# Fitting an antibody to a surface of charges and hydrocarbon

How can a binder cover hydrophobic side chains when charged ones lie right beside them? Burying hydrocarbon is generally favorable, but a charge stripped of water needs a new partner. This site on holo-[acyl-carrier-protein] synthase from Clostridia poses both problems, mixing isoleucines and aromatic rings with basic and acidic residues across a strand, several helices and a loop.

The binder is an antibody Fv, and each variant is built on the current lead and compared with it. All structures and outcomes here are computed, and no affinity has been measured.

Target sequence: MRILNGIDIIRISRIKNIIEKFGDKFINRVFLPNEIKYCESRGNKAIHYAVRIAAKEAVAKALGTGISKDISWKDIEVVNNDTGKPEVILHNEAKNVLKRMGGYDVSLSLSHEGNNAVAQVIILIKS

Starting antibody: VH: QVQLQESGPGLVAPSQSLSITCTVSGFSLTNYRVNWVRQPPGKGLEWLGMIWTGGSTDYNSALKSRLSISKDNSKSQVFLKMNSLHTDDTARYYCARRETFGTDYWGQGTTLTVSS VL: DIVLTQSPASLSASVGETVTITCRASGNIDFELAWYQQKQGKSPQLLVYYAAVLADGVPSRFSGSGSGTQYSLKINSLQPEDFGSYYCQHYVLESSTFGGGTKLEIK

Predicted starting complex, target first:
């Protein structure tokens, strides 16, 4: 059994500035509909978008591929379960990479403080 | 107050190894990624690699076999090591603070000359 | 890997003129591009991130634009302090690359 991890921290103000400049053009390129619905339902939506960008980057790093070539922003979805806990759904090549490495559980933690948004992911690998 | 400062050997013979230390202040290495970038005399910028907040690394694919980046969070230091130096590795070497969408603070750089 | 081609490689202009520098990517980079200014003998400084957002403290005479594979940096009403070299950079998690640079000289 192996553990892989990823962690990323980003500045919330940068996400706010991008959203102010690009609006839906940025939002629709990076986020899936359910992510947008959740973030737009929250006060201070920039925080919720920022932690999701941090989460997507942290997952991509834990998978060892990064975002750009094989895994896009939309291949990594952050959802909230019935208790409000954030979880990860992987799509397309991100899902395939997880299967090929023997990954069977993905745990996500999100937080923010001041101008920082942080995400940490842990992946359990069989064998 | 954000500062990065590179410190290196200045002159190194071919086939030897390079070690450069980047000392940072005004921010924590647990909160920001750090890039390494070099610039040969009279030429443009070349990205070498990056160390993530959690310590994972990415490298320029052309140089990957010769590069190693590490850090010590408690000392606020990032380290670049490059093996098997060539005269073509003569350049000014920068460390720079990386955000998701760009590199916002740069060190002054340190010059490496690779010469017999 | 994405290759960035900057043009022109060098440009002469007078104070008060407006200039445009371009950066062409070999593949779609979807605004994940930054612009840097490097004055002679100095370190690069961030001007623009995410193709079009000005970094803190950058004068409004600078603007970035573009989409897909074509991006531009525009400098309105050049000032003496604007002369130097300009670089575009494409950035992603696993790699990064710079354009070849544009040297902006006083005429």
């Amino acid at each position: 059994m192996r553990i892989l991890n990823g962690i990323d921290i980003i500045r919330i103000s940068r996400i706010k500035n991008i959203i102010e400049k690009f609006g839906d053009k940025f939002i629709n390129r990076v986020f899936l509909p359910n992510e947008i619905k959740y973030c737009e339902s929250r006060g201070n939506k920039a925080i919720h978008y920022a932690v999701r960008i941090a989460a997507k980057e942290a997952v991509a790093k834990a998978l060892g591929t990064g975002i750009s070539k094989d895994i896009s922003w939309k291949d990594i979805e952050v959802v909230n379960n019935d208790t409000g806990k954030p979880e990860v759904i992987l799509h397309n090549e991100a899902k395939n990479v997880l299967k090929r490495m023997g990954g069977y559980d993905v745990s996500l933690s999100l937080s923010h403080e001041g101008n920082n948004a942080v995400a940490q992911v842990i992946i359990l690998i069989k064998s | 107050q954000v500062q990065l400062q590179e410190s290196g050997p200045g002159l190194v013979a071919p086939s030897q190894s390079l070690s450069i230390t980047c000392t940072v202040s005004g921010f924590s290495l647990t909160n920001y990624r750090v890039n390494w970038v070099r610039q040969p005399p009279g030429k443009g910028l070349e990205w070498l690699g990056m160390i993530w907040t959690g310590g994972s690394t990415d490298y320029n694919s052309a140089l990957k076999s010769r590069l190693s980046i590490s850090k010590d969070n408690s000392k606020s230091q990032v380290f670049l090591k490059m093996n098997s130096l060539h005269t073509d590795d003569t350049a000014r070497y920068y460390c720079a603070r990386r955000e998701t969408f760009g590199t916002d603070y740069w060190g002054q750089g340190t010059t490496l000359t690779v010469s017999s | 890997d994405i290759v960035l081609t900057q043009s022109p490689a060098s440009l002469s202009a007078s104070v008060g003129e407006t200039v445009t520098i371009t950066c062409r990517a070999s593949g779609n980079i979807d605004f994940e591009l930054a612009w840097y200014q490097q004055k002679q003998g100095k370190s690069p400084q961030l001007l623009v991130y995410y193709a079009a957002v000005l970094a803190d403290g950058v004068p409004s005479r600078f603007s970035g634009s573009g989409s897909g594979t074509q991006y531009s940096l525009k400098i309105n009403s050049l000032q003496p302090e604007d002369f130097g070299s300009y670089y575009c950079q494409h950035y992603v998690l696993e790699s990064s690359t710079f354009g070849g640079g544009t040297k902006l000289e006083i005429k």

Numbering runs sequentially along each chain and follows no antibody convention.

## 1. What do heavy-chain R97E and light-chain D30E do?

Predicted affinity is essentially unchanged. In CDR-H3, heavy-chain R97 has no steady contact, whereas E97 forms a salt bridge with target R11. In CDR-L1, light-chain E30 still lies against target R29 but loses the backbone hydrogen bond that D30 makes. Gain and loss may cancel, and the starting design remains the current lead.

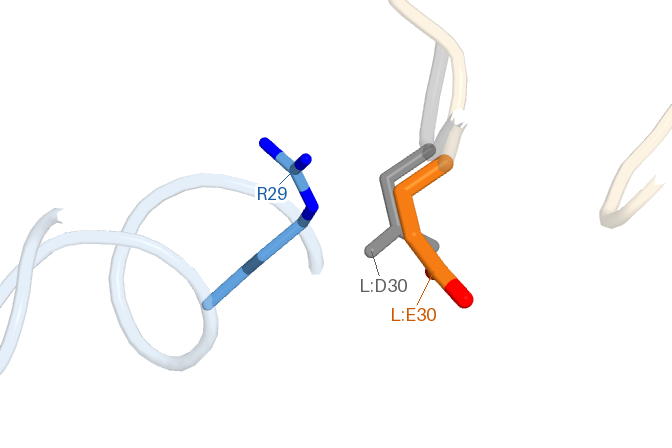
Light-chain D30E beside target R29, with the old side chain gray, the new one orange and target residues blue. Here and below, any dashes link polar atoms that lie close in one sampled model; the text goes by what most predictions agree on, which may be fewer bonds.

## 2. How does heavy-chain W52L fare with light-chain E94K?

The variant comes out far behind in the prediction, with no reliable placement on the target. Heavy-chain W52 in CDR-H2 rests against target D8 and K61, and leucine offers a smaller surface. Light-chain E94 in CDR-L3 only grazes the target's T65–K69 stretch, where lysine could bring like charges together. Either replacement could be responsible, and neither is kept.

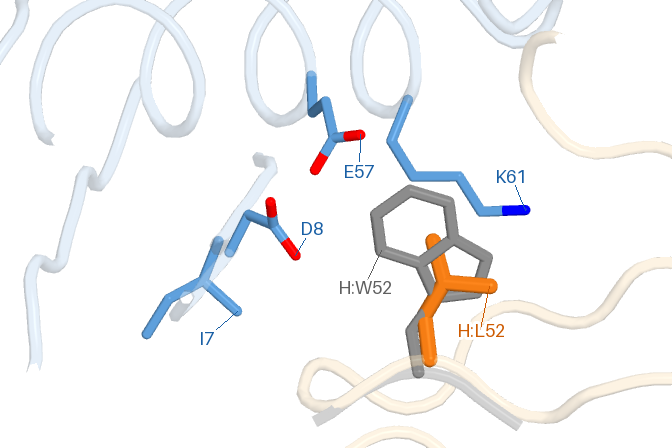
Heavy-chain W52L near target D8 and K61, with the variant laid onto the earlier pose.

## 3. What follows from heavy-chain T57P with light-chain D30E/L93A/E94I?

Predicted affinity increases. In CDR-L3, light-chain L93 gives up its packing against target E57, G66 and I67, while A93 makes a backbone-to-backbone hydrogen bond with I67. Light-chain I94 settles against target T65, which the glutamate hardly reaches. A smaller residue beside an uncharged one may let the two loops approach closely.

Light-chain E30 forms a salt bridge with target R29, and heavy-chain P57 in CDR-H2 preserves the backbone hydrogen bond to target K61. The credit cannot be divided, and all four replacements enter the current lead.

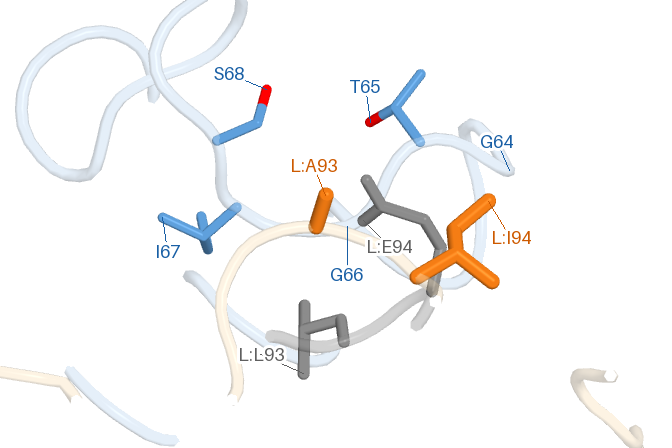
Light-chain L93A/E94I along target G64–S68, with the old binder laid onto the new pose.

## 4. What is the effect of heavy-chain Y32E?

The predicted effect is strongly negative. Heavy-chain Y32 in CDR-H1 lies against target R11 and hydrogen-bonds to it, while E32 merely brushes target I9. The pose shifts, and heavy-chain P57 and D58 lose their bonds to target K61. An acid might seem a natural partner for arginine, but the ring's broad face appears more useful here. Tyrosine stays.

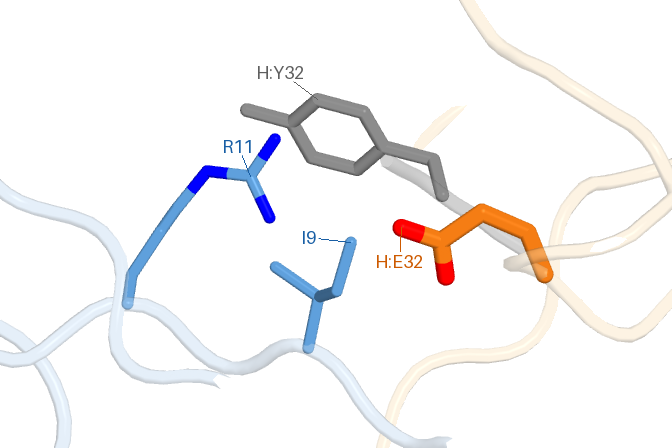
Heavy-chain Y32E near target I9 and R11.

## 5. How does heavy-chain R33Y/P57D compare?

This pair is predicted to impair binding severely, leaving the pose uncertain. Heavy-chain R33 in CDR-H1 forms salt bridges with target D8 and E57, which tyrosine cannot do. Aspartate at heavy-chain 57 also removes proline's backbone constraint and adds negative charge. The lost bridges are a plausible cause, though not an isolated one, and the current lead stands.

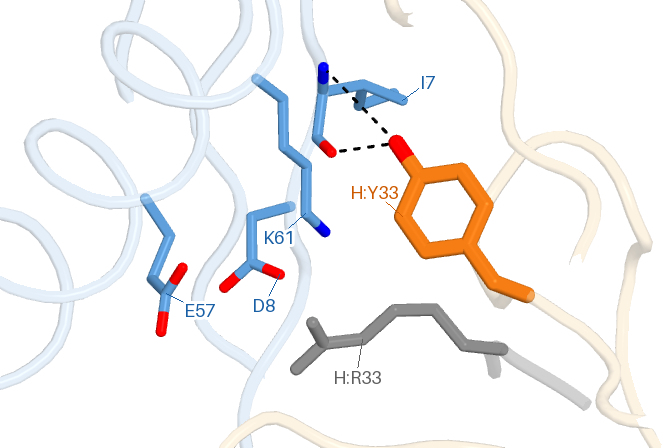
Heavy-chain R33Y near target D8, E57 and K61.

## 6. What happens with heavy-chain E99D?

The modelled interaction gets much weaker. Heavy-chain E99 in CDR-H3 lies against target R11 and R14 and forms a salt bridge with R11. Aspartate, one methylene shorter, engages only R14, and the bridge from heavy-chain R33 to target E57 also disappears. Since the charge is identical, reach probably matters. Glutamate is retained.

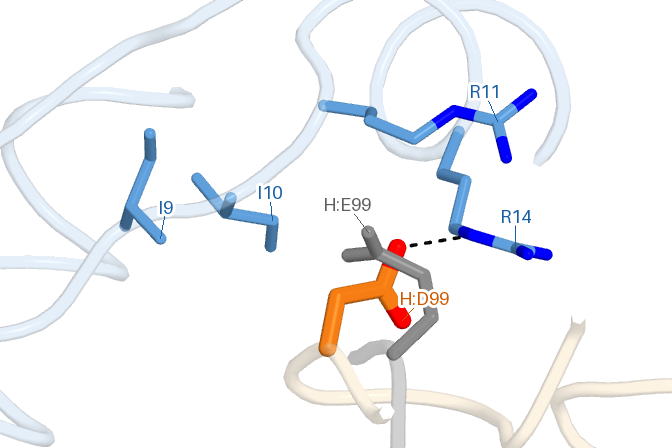
Heavy-chain E99D near target R11 and R14.

## 7. Where does heavy-chain N31Y/D58V rank?

It comes out behind in the prediction. In CDR-H1, heavy-chain Y31 exchanges asparagine's backbone hydrogen bond with target R11 for packing against target I7, I9 and V118. In CDR-H2, heavy-chain V58 loses aspartate's salt bridge to target K61 and finds no lasting substitute. The added hydrophobic contact apparently fails to repay these losses, and the pair is dropped.

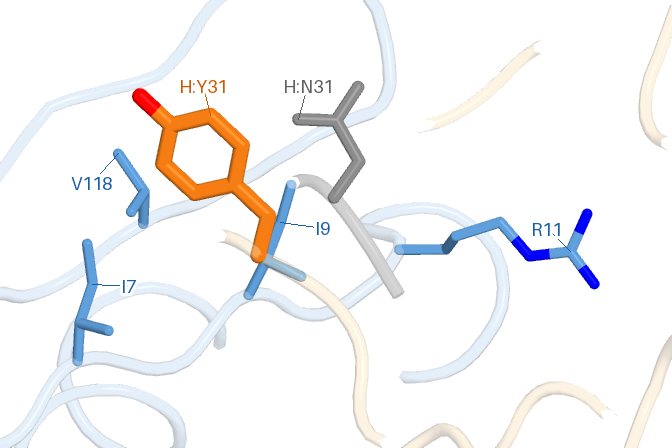
Heavy-chain N31Y near target I7, I9, R11 and V118.

## 8. What does light-chain I94H change?

Predicted affinity decreases sharply. Light-chain I94 rests against target T65, whereas histidine only skims target A60 and G64. Heavy-chain F101 also loses contact with target W73, though it gains I15. A flat, polar ring seems to fit this loop less well than branched hydrocarbon, so isoleucine stays.

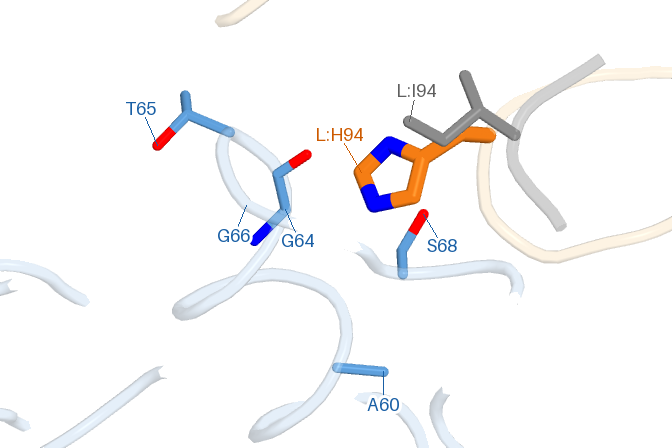
Light-chain I94H near target A60, G64 and T65.

## 9. How does heavy-chain Y32F/W52L perform?

The predicted effect is heavily negative, and no dependable pose emerges. Phenylalanine at heavy-chain 32 keeps the ring but lacks the hydroxyl available for bonding to target R11. Leucine at heavy-chain 52 removes the indole lying against target K61. Both variants containing W52L fall far behind, which casts suspicion on it, but it is never tested alone. The current lead is unchanged.

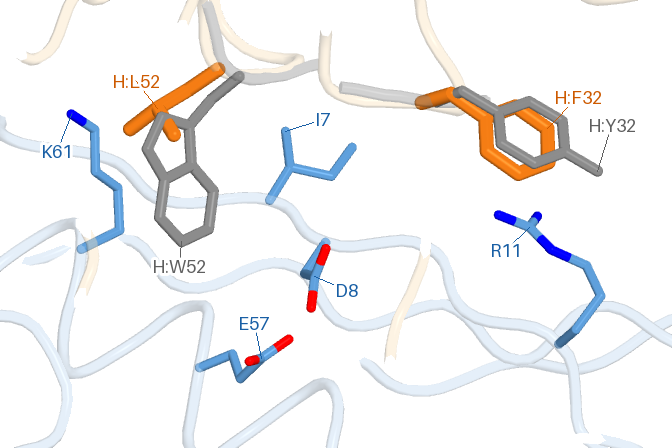
Heavy-chain Y32F/W52L near target R11, D8 and K61, with the variant laid onto the earlier pose.

## 10. What does heavy-chain T100I do?

This replacement is predicted to improve binding. Heavy-chain T100 in CDR-H3 touches target I10 and makes a backbone hydrogen bond with target R14. Isoleucine keeps both and adds packing against target R14 and E57. Charged side chains have hydrocarbon stems, and a larger nonpolar residue probably covers these better. The variant becomes the current lead.

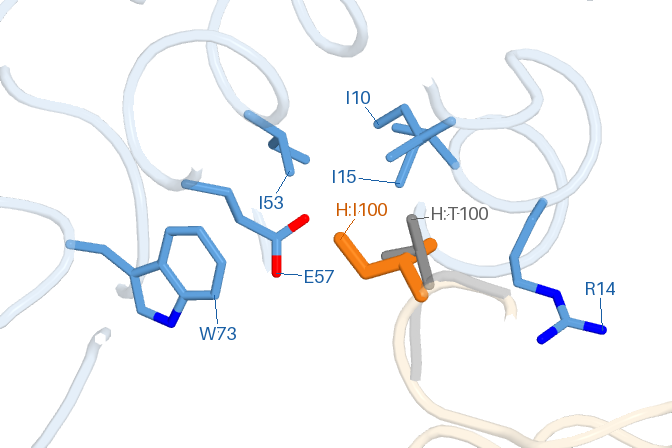
Heavy-chain T100I among target I10, R14 and E57.

## 11. What comes of heavy-chain T53Y with light-chain E30L?

The modelled interaction gets far weaker. Heavy-chain T53 in CDR-H2 hardly meets the target, while Y53 hydrogen-bonds to target E57 and leans on K61. However, the pose shifts: heavy-chain W52 leaves target K61, and heavy-chain R33 loses its bridge to target D8. Light-chain L30 still touches target R29, but without the backbone hydrogen bond or a complementary charge. The new contacts seem to displace more useful ones, and neither replacement is kept.

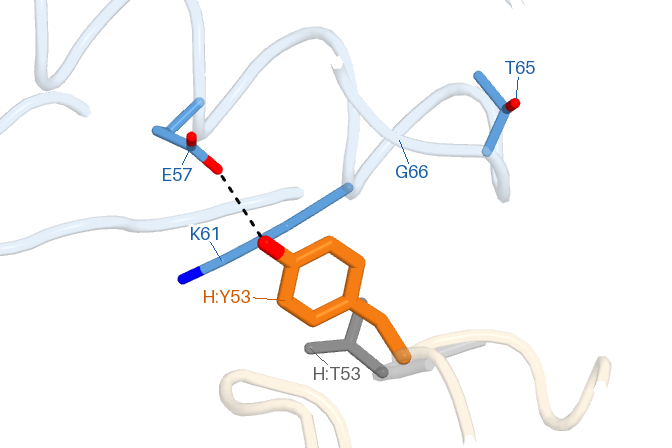
Heavy-chain T53Y near target E57 and K61, with the old binder laid onto the new pose.

## 12. How does heavy-chain D58R/I100R/F101T fare with light-chain F31W?

Predicted affinity decreases greatly, and the complex cannot be modelled with confidence. Heavy-chain R58 replaces the acidic partner of target K61 with a like charge, and R100 puts a charge where isoleucine meets target I10 and R14. Heavy-chain T101 removes the CDR-H3 ring that contacts target I18 and W73. Light-chain W31 enlarges the CDR-L1 ring lying against target F22 and R29. Any of these could contribute, and all are discarded.

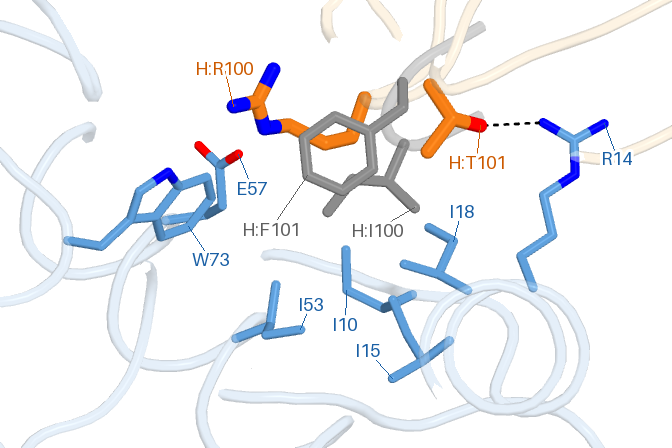
Heavy-chain I100R/F101T near target I10, R14, I18 and W73.

## 13. What about heavy-chain D58T with light-chain I29S?

The variant comes out well behind in the prediction, without a trustworthy pose. Threonine at heavy-chain 58 cannot form aspartate's salt bridge with target K61. Light-chain I29 has no steady target contact but may support CDR-L1 from within, a role serine would fill poorly. Every variant lacking heavy-chain D58 falls behind, although each carries other changes. The current lead holds.

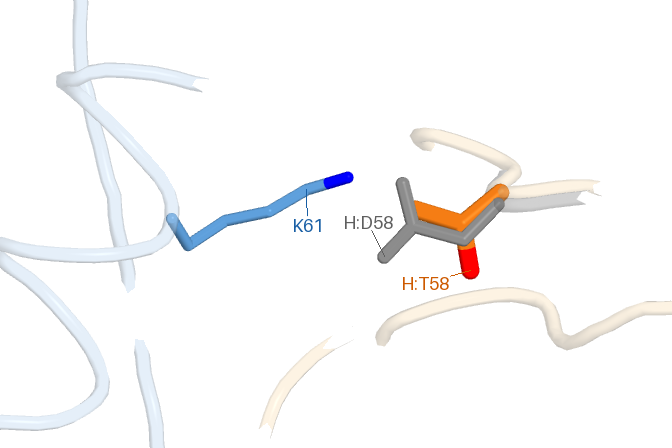
Heavy-chain D58T beside target K61, with the variant laid onto the earlier pose.

## 14. What is the effect of heavy-chain S56V/I100V?

The predicted effect is negative. In CDR-H2, heavy-chain V56 presses against target K61, which serine scarcely reaches. Heavy-chain V100 keeps isoleucine's contacts with target I10 and R14 but loses E57. This fits the idea that position 100 needs isoleucine's length, though S56V may share the cost. Neither is carried forward.

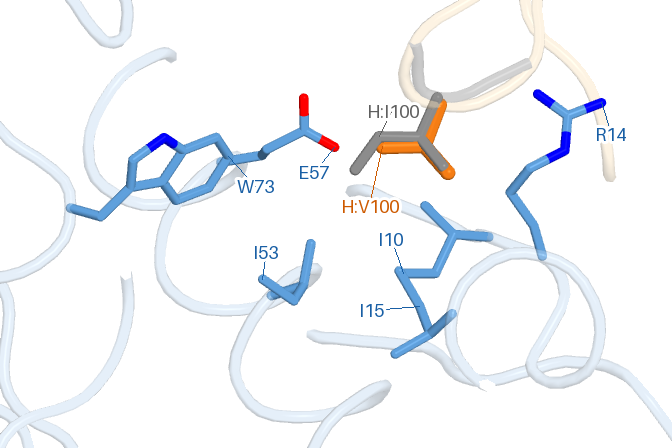
Heavy-chain I100V among target I10, R14 and E57.

## 15. How does heavy-chain Y32W/G102S compare?

The modelled interaction gets stronger. Heavy-chain W32 gives up tyrosine's hydrogen bond but keeps a ring against target R11, and the broader indole may suit arginine's flat, charged end. In CDR-H3, heavy-chain S102 hydrogen-bonds to target R14, which glycine only grazes, while heavy-chain I100 loses its packing against R14. Either replacement could supply the gain, and both join the current lead.

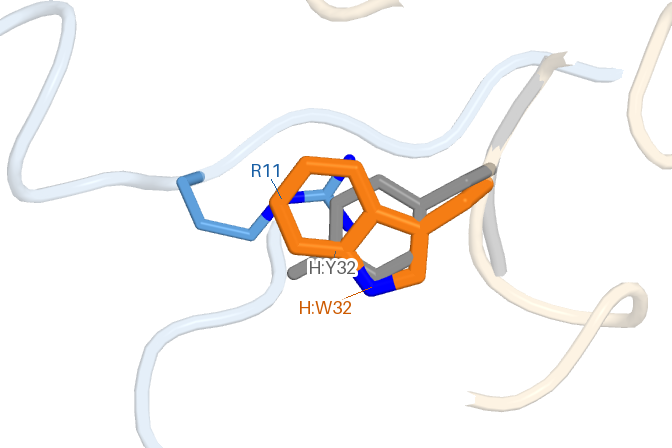
Heavy-chain Y32W beside target R11.

## What this target wants from a binder

The best design carries heavy-chain Y32W/T57P/T100I/G102S and light-chain D30E/L93A/E94I. It comes out far ahead of the starting antibody in the prediction, with a confidently modelled interface.

Final antibody: VH: QVQLQESGPGLVAPSQSLSITCTVSGFSLTNWRVNWVRQPPGKGLEWLGMIWTGGSPDYNSALKSRLSISKDNSKSQVFLKMNSLHTDDTARYYCARREIFSTDYWGQGTTLTVSS VL: DIVLTQSPASLSASVGETVTITCRASGNIEFELAWYQQKQGKSPQLLVYYAAVLADGVPSRFSGSGSGTQYSLKINSLQPEDFGSYYCQHYVAISSTFGGGTKLEIK

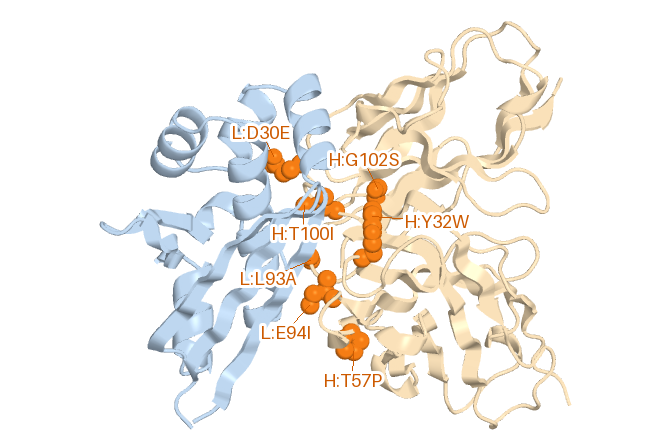
The final complex, with the target pale blue, the binder pale orange and side chains that differ from the start as orange spheres.

The predictions favor an aromatic ring at heavy-chain 32 and glutamate at heavy-chain 99 for target R11, and isoleucine at heavy-chain 100 between target I10 and E57. Near the target's G64–S68 loop, they favor isoleucine at light-chain 94. These positions have the clearest evidence, from single replacements.

Combined replacements suggest keeping heavy-chain R33 for target D8 and E57, heavy-chain W52 and D58 for target K61, and a small residue at light-chain 93. In the final model, heavy-chain S102 and D104 give target R14 polar partners, and light-chain E30 pairs with target R29. Heavy-chain F101 and light-chain F31, Y49 and Y50 cover the hydrophobic patch around target I18 and F22, though their individual worth is untested.

The predictions discourage an acid at heavy-chain 32, a shorter acid at heavy-chain 99 and histidine at light-chain 94. They also caution against giving up established salt bridges or adding bulk that moves the pose, even when new contacts appear.